Student: The target is a Pcc1-like subunit of the KEOPS complex from unclassified Halobacteriales: MMILHKTRGDQHATERTFRVRTAIRVPRNDGSELLADATRRVETTEGVDSAEVVELHGVDPGLSATTVRLEIRVDAKLEVAVLERRLADAPGVETVGNVERE

The starting design is a 90-residue minibinder: SEEELIERYERILVELFSFIEERLRRERRRGASPAALRRRARSAFREILRFIRLLAPRSPRAARRAYRLFIIRRREARRRIFPEIPPLSQ

Folding the sequences together gives this model.
């Protein structure tokens, strides 16, 4: 009698690692730590499993806010386009650029 | 290049300290206690150090230069924000 092997389920949702360049605004009159607050906004984005700052690219003062430009390594089970869109919609995230899968 | 990293971090440190000092001065004007200001300053300085340490695997030389500048800027910022810490023996 031949035993049929069923492969149950789909492939696991694929965890992917991305390099993301982003500019995040932190209001001058409010907010907590400049850099920690910026990192948290990425970490708390829906579908992001973890975020780790790899590099600082700049800190730019403005009239109402200071913009922090960062390069962040992001782990998520998302397609590039979805990650880009969700990061761009996150509070304080001004730009999202150069989202590249590692 | 290593020189580009050094220049970048020098610019970043200038702007980070400017941000921190302006914020602490504003909080002092709004009545924040000296203890609260010191705690906030320590937290901010630790965060800057964390990012300098991220540089070390990429360029130990650039990280050392950034650290030296950080120490100088921190001393200057403390002097400007907390100008009078009387010695116990005064």
């Amino acid at each position: 009698m031949m035993i049929l092997h069923k492969t149950r389920g789909d492939q696991h949702a694929t965890e992917r690692t991305f390099r993301v360049r982003t500019a995040i605004r932190v209001p001058r009159n409010d907010g907590s730590e400049l850099l920690a607050d910026a990192t948290r906004r990425v970490e708390t984005t829906e579908g992001v499993d973890s975020a780790e700052v790899v590099e600082l690219h700049g800190v730019d003062p403005g009239l109402s806010a200071t913009t922090v430009r960062l390069e962040i390594r992001v782990d998520a089970k998302l397609e590039v386009a979805v990650l880009e869109r969700r990061l761009a919609d996150a509070p304080g995230v001004e730009t999202v650029g150069n989202v590249e899968r590692e | 290049s290593e020189e580009e990293l050094i220049e970048r971090y020098e610019r970043i440190l200038v702007e980070l300290f400017s941000f921190i000092e302006e914020r602490l001065r504003r909080e002092r004007r709004r009545g924040a206690s000296p203890a609260a200001l010191r705690r906030r300053a320590r937290s901010a300085f630790r965060e800057i150090l964390r990012f300098i340490r991220l540089l070390a695997p990429r360029s130990p030389r650039a990280a050392r230069r950034a650290y030296r500048l950080f120490i100088i800027r921190r001393r200057e910022a403390r002097r400007r924000i907390f100008p009078e810490i009387p010695p116990l023996s005064q």

How does it sit?

Tutor: Binder helix 1 lies across the target's strand residues Leu56 to Val59 and reaches its loop at Arg28 to Glu33. Helix 2 meets target Leu35 and Val53, while binder Arg8 and Arg58 form salt bridges with target Glu55. All structures and outcomes here are computed, not measured.

Student: What is the predicted verdict on E15L?

Tutor: Strongly detrimental. Glu15 in helix 1 rests against target Val59 and Pro61. Leucine might seem to suit those nonpolar neighbors, yet the variant has no reliable pose, and the contacts don't say why.

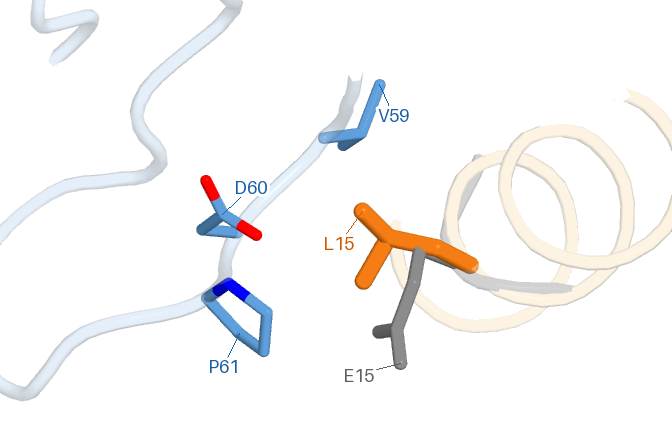
E15L laid onto the earlier pose near target Val59 and Pro61, with the old side chain gray, the new orange and target residues blue. The close-ups each come from a single predicted structure, whose polar contacts are dashed; the text follows the consensus of the predictions, so the two can differ.

Student: Is E22A with A44F a predicted improvement or regression?

Tutor: Neither; it performs on par. Ala22 loses the salt bridge to target Arg28. The binder docks differently, with Phe44 grazing target Glu55 and Leu56, far from Ala44's place by Glu33. The starting design remains the template for further mutations.

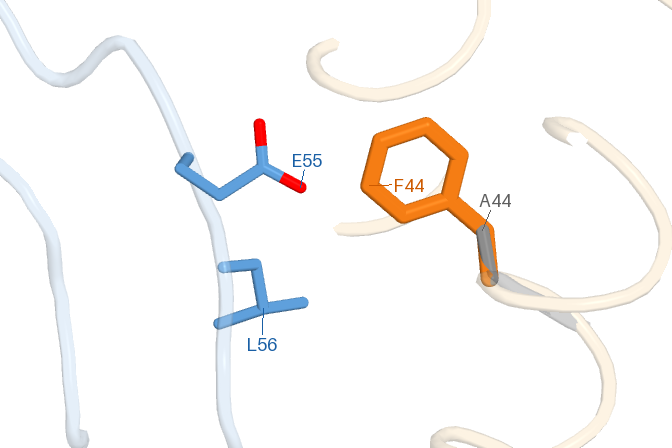
A44F near target Glu55 and Leu56, with the old binder laid onto the new pose.

Student: Would R23S, F51M and L54I be a gain or a loss for modelled binding?

Tutor: A gain, and they form the new template. Ser23 trades arginine's backbone hydrogen bonds for simple contact with target Ser32. In helix 2, Met51 keeps target Leu35 and Leu56 but leaves Val53, while Ile54 settles against target Val54. A closer fit may help, but no mutation can be credited alone.

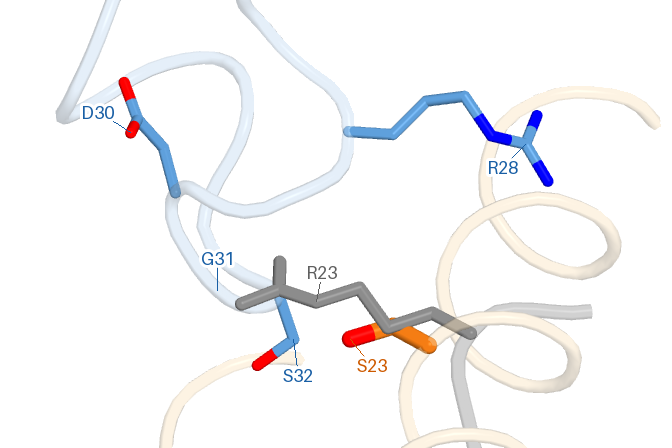
R23S beside target Arg28, Gly31 and Ser32.

Student: True or false: adding L16M and F19H weakens predicted binding.

Tutor: False; it strengthens it, so both stay. Met16 moves from target Leu34 and Val59 to Leu35. His19 keeps phenylalanine's contact with target Ser32 and Leu34 and adds hydrogen bonds to Thr66 and the Gly31 backbone. A polar ring plausibly suits this partly polar site.

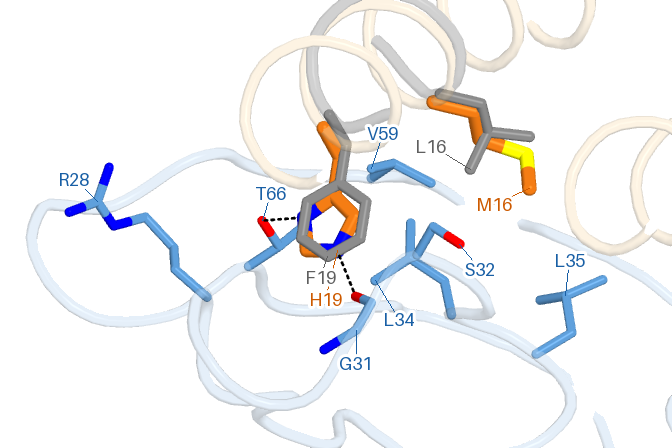
F19H and L16M among target Gly31, Leu34, Leu35 and Thr66.

Student: What do the predictions make of R40K, E47G and P57R?

Tutor: Beneficial; all are kept. Lys40, like the arginine, only skims the target's loop. Gly47 gives up backbone hydrogen bonds but removes a negative charge beside target Glu33, which now pairs with binder Arg50. Arg57 reaches target Glu52, where proline had no lasting contact. Better charge matching may contribute.

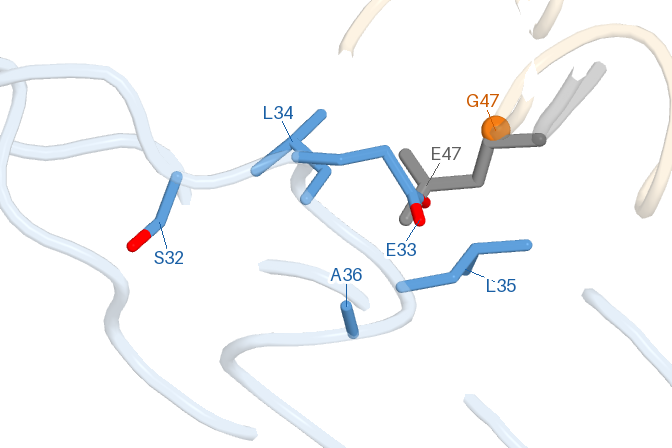
E47G beside target Glu33 to Ala36.

Student: Do E27R, R30E and R58K improve on the template in the model, or regress?

Tutor: They regress. Position 27 stays marginal, Glu30 loses a faint contact with target Asn29, and Lys58 retains the salt bridge to target Glu55. Binder Met16 slips off target Val59, but the cause is unclear.

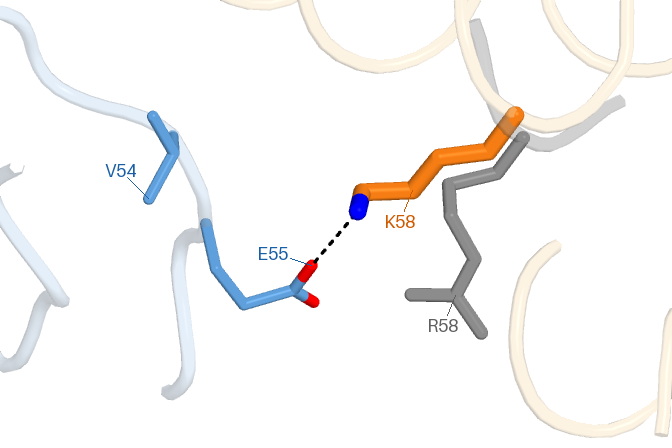
R58K beside target Val54 and Glu55.

Student: And M16N, E22K and A44P: predicted gain or loss?

Tutor: A large loss, with no dependable pose. Asn16 puts a polar group where methionine meets target Val59, Lys22 brings positive charge toward target Arg28, and proline can disrupt helix 2. Any could be responsible.

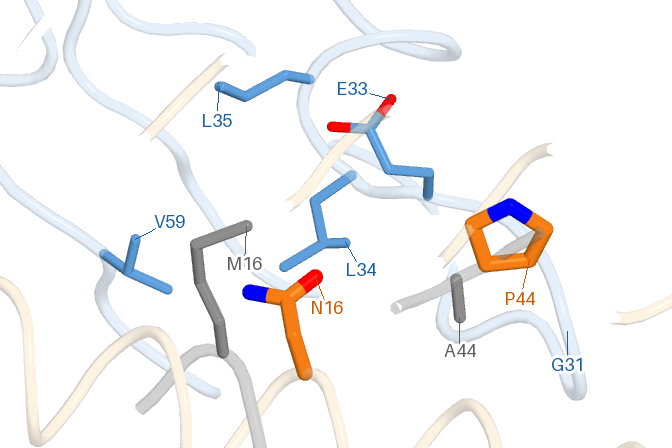
M16N and A44P with target Glu33, Leu34 and Val59.

Student: True or false: the E22S, R30A, R50Y variant is expected to bind less tightly.

Tutor: True. Ser22 and Ala30 lose touch with target Arg28 and Asn29, and Tyr50 swaps the salt bridge with target Glu33 for contact with Leu35. The pose shifts, drawing binder His19 off target Leu34 and Thr66, which may explain the decline.

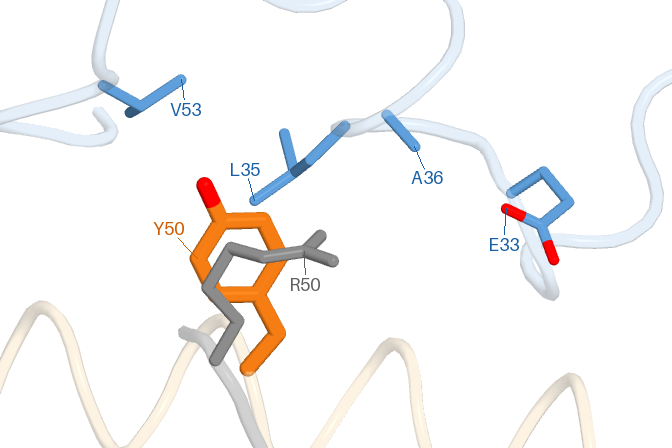
R50Y near target Glu33 and Leu35.

Student: What is the computed verdict on A44N?

Tutor: Beneficial, and it joins the template. Alanine hardly reaches target Glu33; asparagine lies against it and hydrogen-bonds to the target's Gly31 backbone. Binder Arg26, Arg30 and Lys40 also gain backbone hydrogen bonds, suggesting that the amide helps seat the loop.

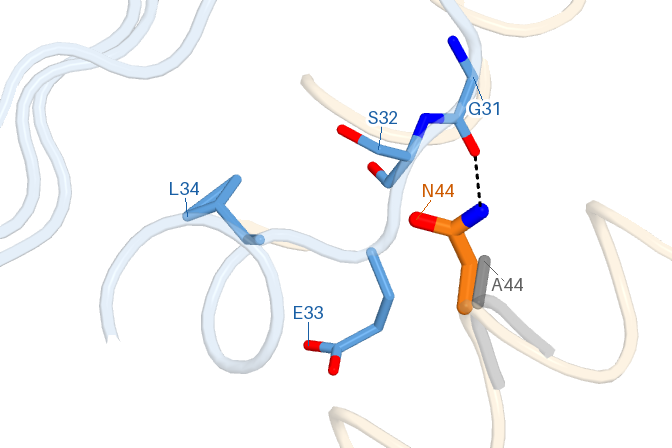
A44N beside target Gly31 and Glu33.

Student: Is E27L an improvement or a regression in predicted binding?

Tutor: An improvement, also carried forward. Both side chains lie against target Asp30, but leucine avoids setting one acid beside another, a plausible reason. Nearby hydrogen bonds rearrange, with binder His19 gaining one to the target's Ser32 backbone.

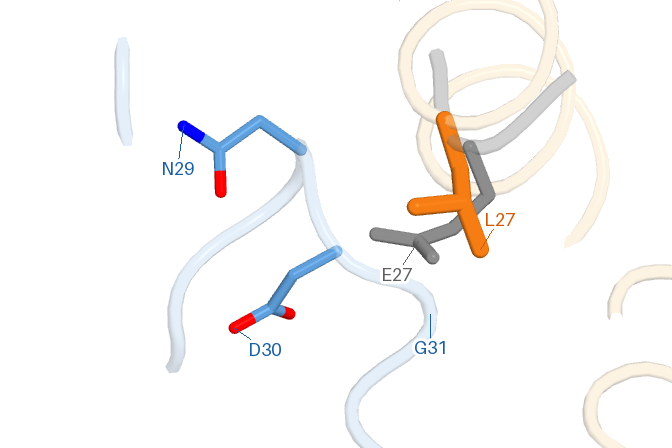
E27L beside target Asn29 and Asp30.

Student: Would I12E, H19L and E22R count as a modelled gain or loss?

Tutor: A large loss. The binder docks differently: Glu12 leaves isoleucine's place on target Leu56 to Gly58 for Ser32 to Leu35, while Leu19 and Arg22 move from around target Arg28 to the strand near Val54. These new contacts apparently cannot replace the old.

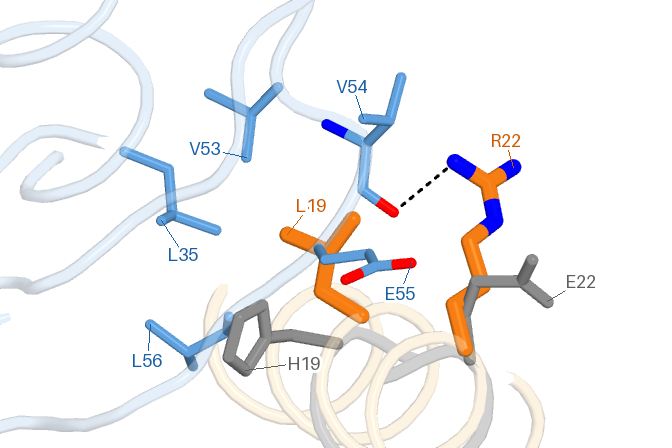
H19L and E22R near target Val53 to Leu56, with the old binder laid onto the new pose.

Student: True or false: G47D lowers predicted affinity.

Tutor: False; it is roughly equal, and the template keeps glycine. Aspartate hydrogen-bonds to the backbone of target Leu34 to Ala36, which glycine only skirts. Returning an acid to the vicinity of target Glu33 may offset that.

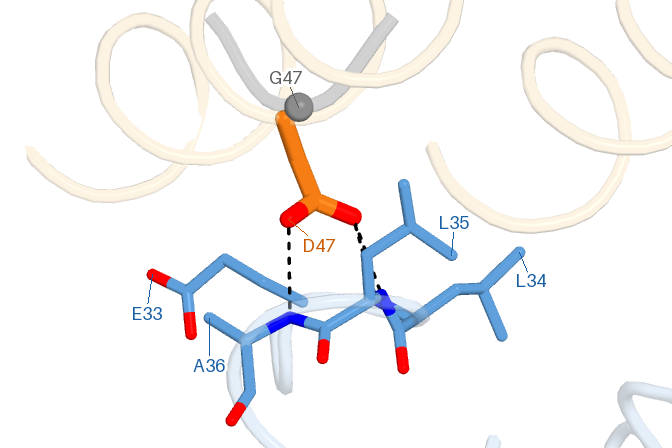
G47D beside target Glu33 to Ala36.

Student: How are I12V, E22D and S23E predicted to fare?

Tutor: Very poorly. Val12 keeps target Leu56 but loses His57 and Gly58. Asp22 and Glu23 both form salt bridges with target Arg28, but serine's hydrogen bonds to the loop backbone vanish. The charge pairs seem not to repay those losses.

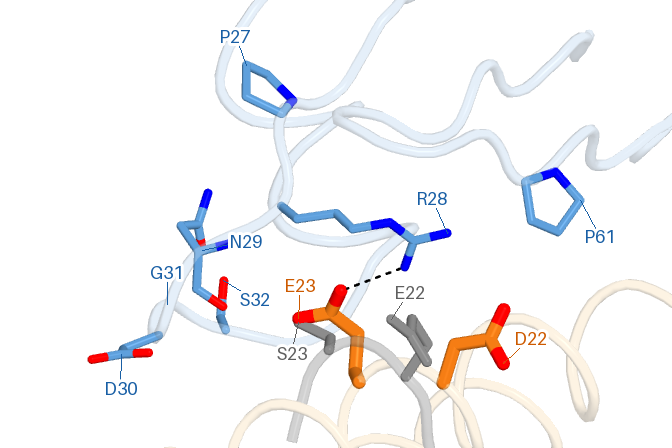
S23E and E22D around target Arg28 to Gly31.

Student: Does R50K mean a computed improvement or regression?

Tutor: Neither, so arginine stays. In this template Arg50 leans on target Leu35, and lysine's similarly long chain does likewise.

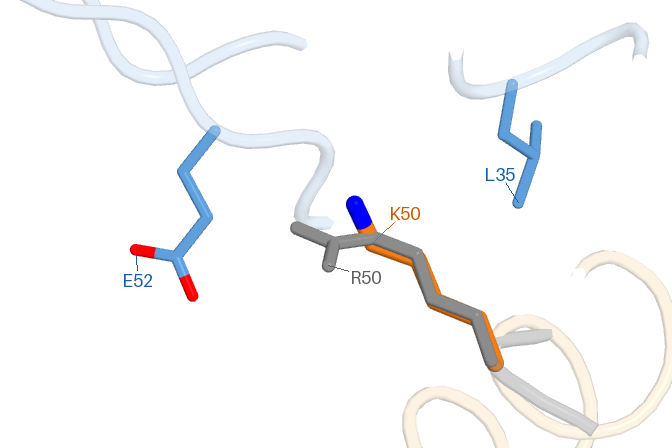
R50K with target Leu35 and Glu52.

Student: Is S43T an expected gain or loss?

Tutor: Neither one, and serine remains. Threonine makes fuller contact with target Glu33, while binder Ser23 loses its hydrogen bond to target Asn29.

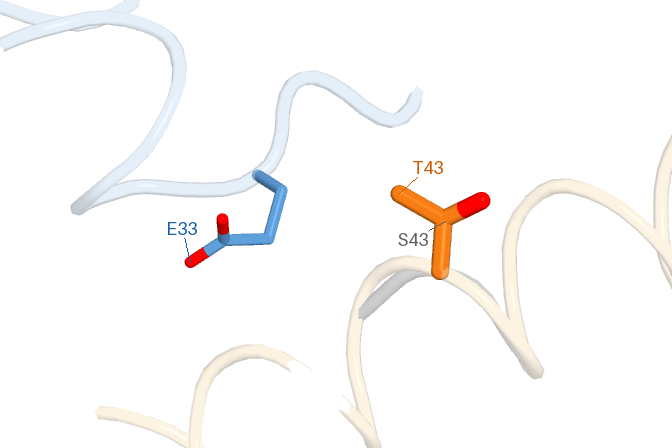
S43T beside target Glu33.

Student: True or false: H19F with S23D is predicted to bind less tightly.

Tutor: True, by a wide margin. Phe19 only brushes target Arg28 and Thr66, Asp23 scarcely meets Arg28, and both positions lose their hydrogen bonds. Earlier templates tolerate Phe19, so it cannot simply take the blame.

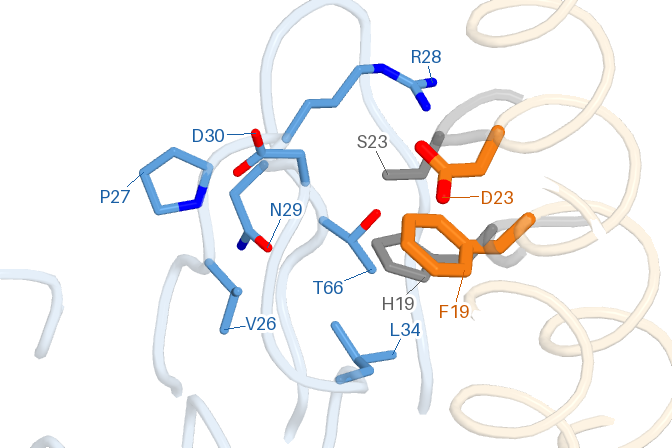
H19F and S23D near target Arg28, Leu34 and Thr66.

Student: What is the modelled verdict on R30E with N44H?

Tutor: Detrimental. Glu30 loses arginine's hydrogen bond to the target's Asn29 backbone. His44 still bonds to target Gly31 but leaves Glu33, and binder Ser23 loses much of its hold on the loop. A looser grip there is the likely cost.

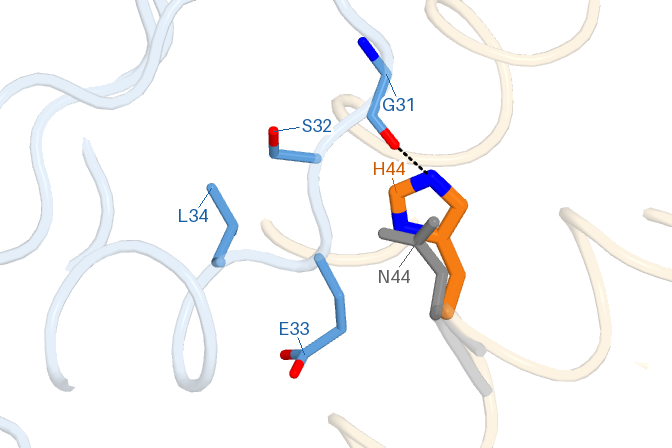
N44H beside target Gly31 and Glu33.

Student: Which design is best overall?

Tutor: The template completed by E27L, with a confidently modelled interface and far better predicted binding than the start: SEEELIERYERILVEMFSHIEESLRRLRRRGASPAALRRKARSNFRGILRMIRILARRSPRAARRAYRLFIIRRREARRRIFPEIPPLSQ

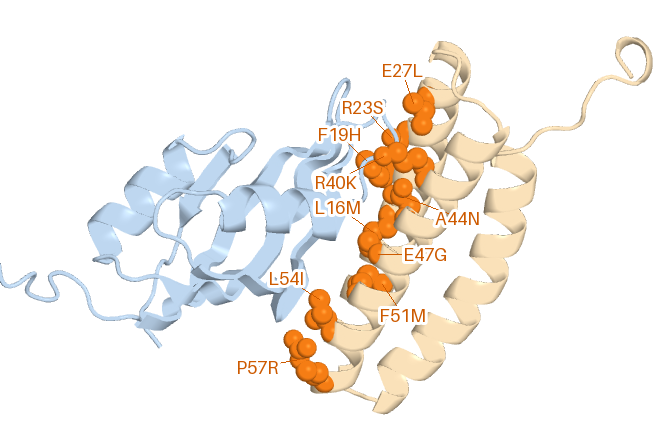
The final complex, with the target pale blue, the binder pale orange and side chains that differ from the start as orange spheres.

Student: What does this target want from a binder?

Tutor: Along the target's strand, the predictions favor nonpolar Ile12, Met51 and Ile54 around Leu56, with Arg8, Arg57 and Arg58 pairing with target Glu55 and Glu52. Binder Met16 covers target Leu34, and Glu15 sits by target Val59. At the target's loop, they favor hydrogen bonding from binder His19, Ser23, Arg30 and Asn44, with uncharged Leu27 beside target Asp30. Binder positions 43, 47 and 50 tolerate the small changes tried singly.

They argue against leucine at binder position 15. More tentatively, since these mutations come in groups, they disfavor acids at 23 and 30, a smaller or charged residue at 12, and removing the hydrogen bonding at 19.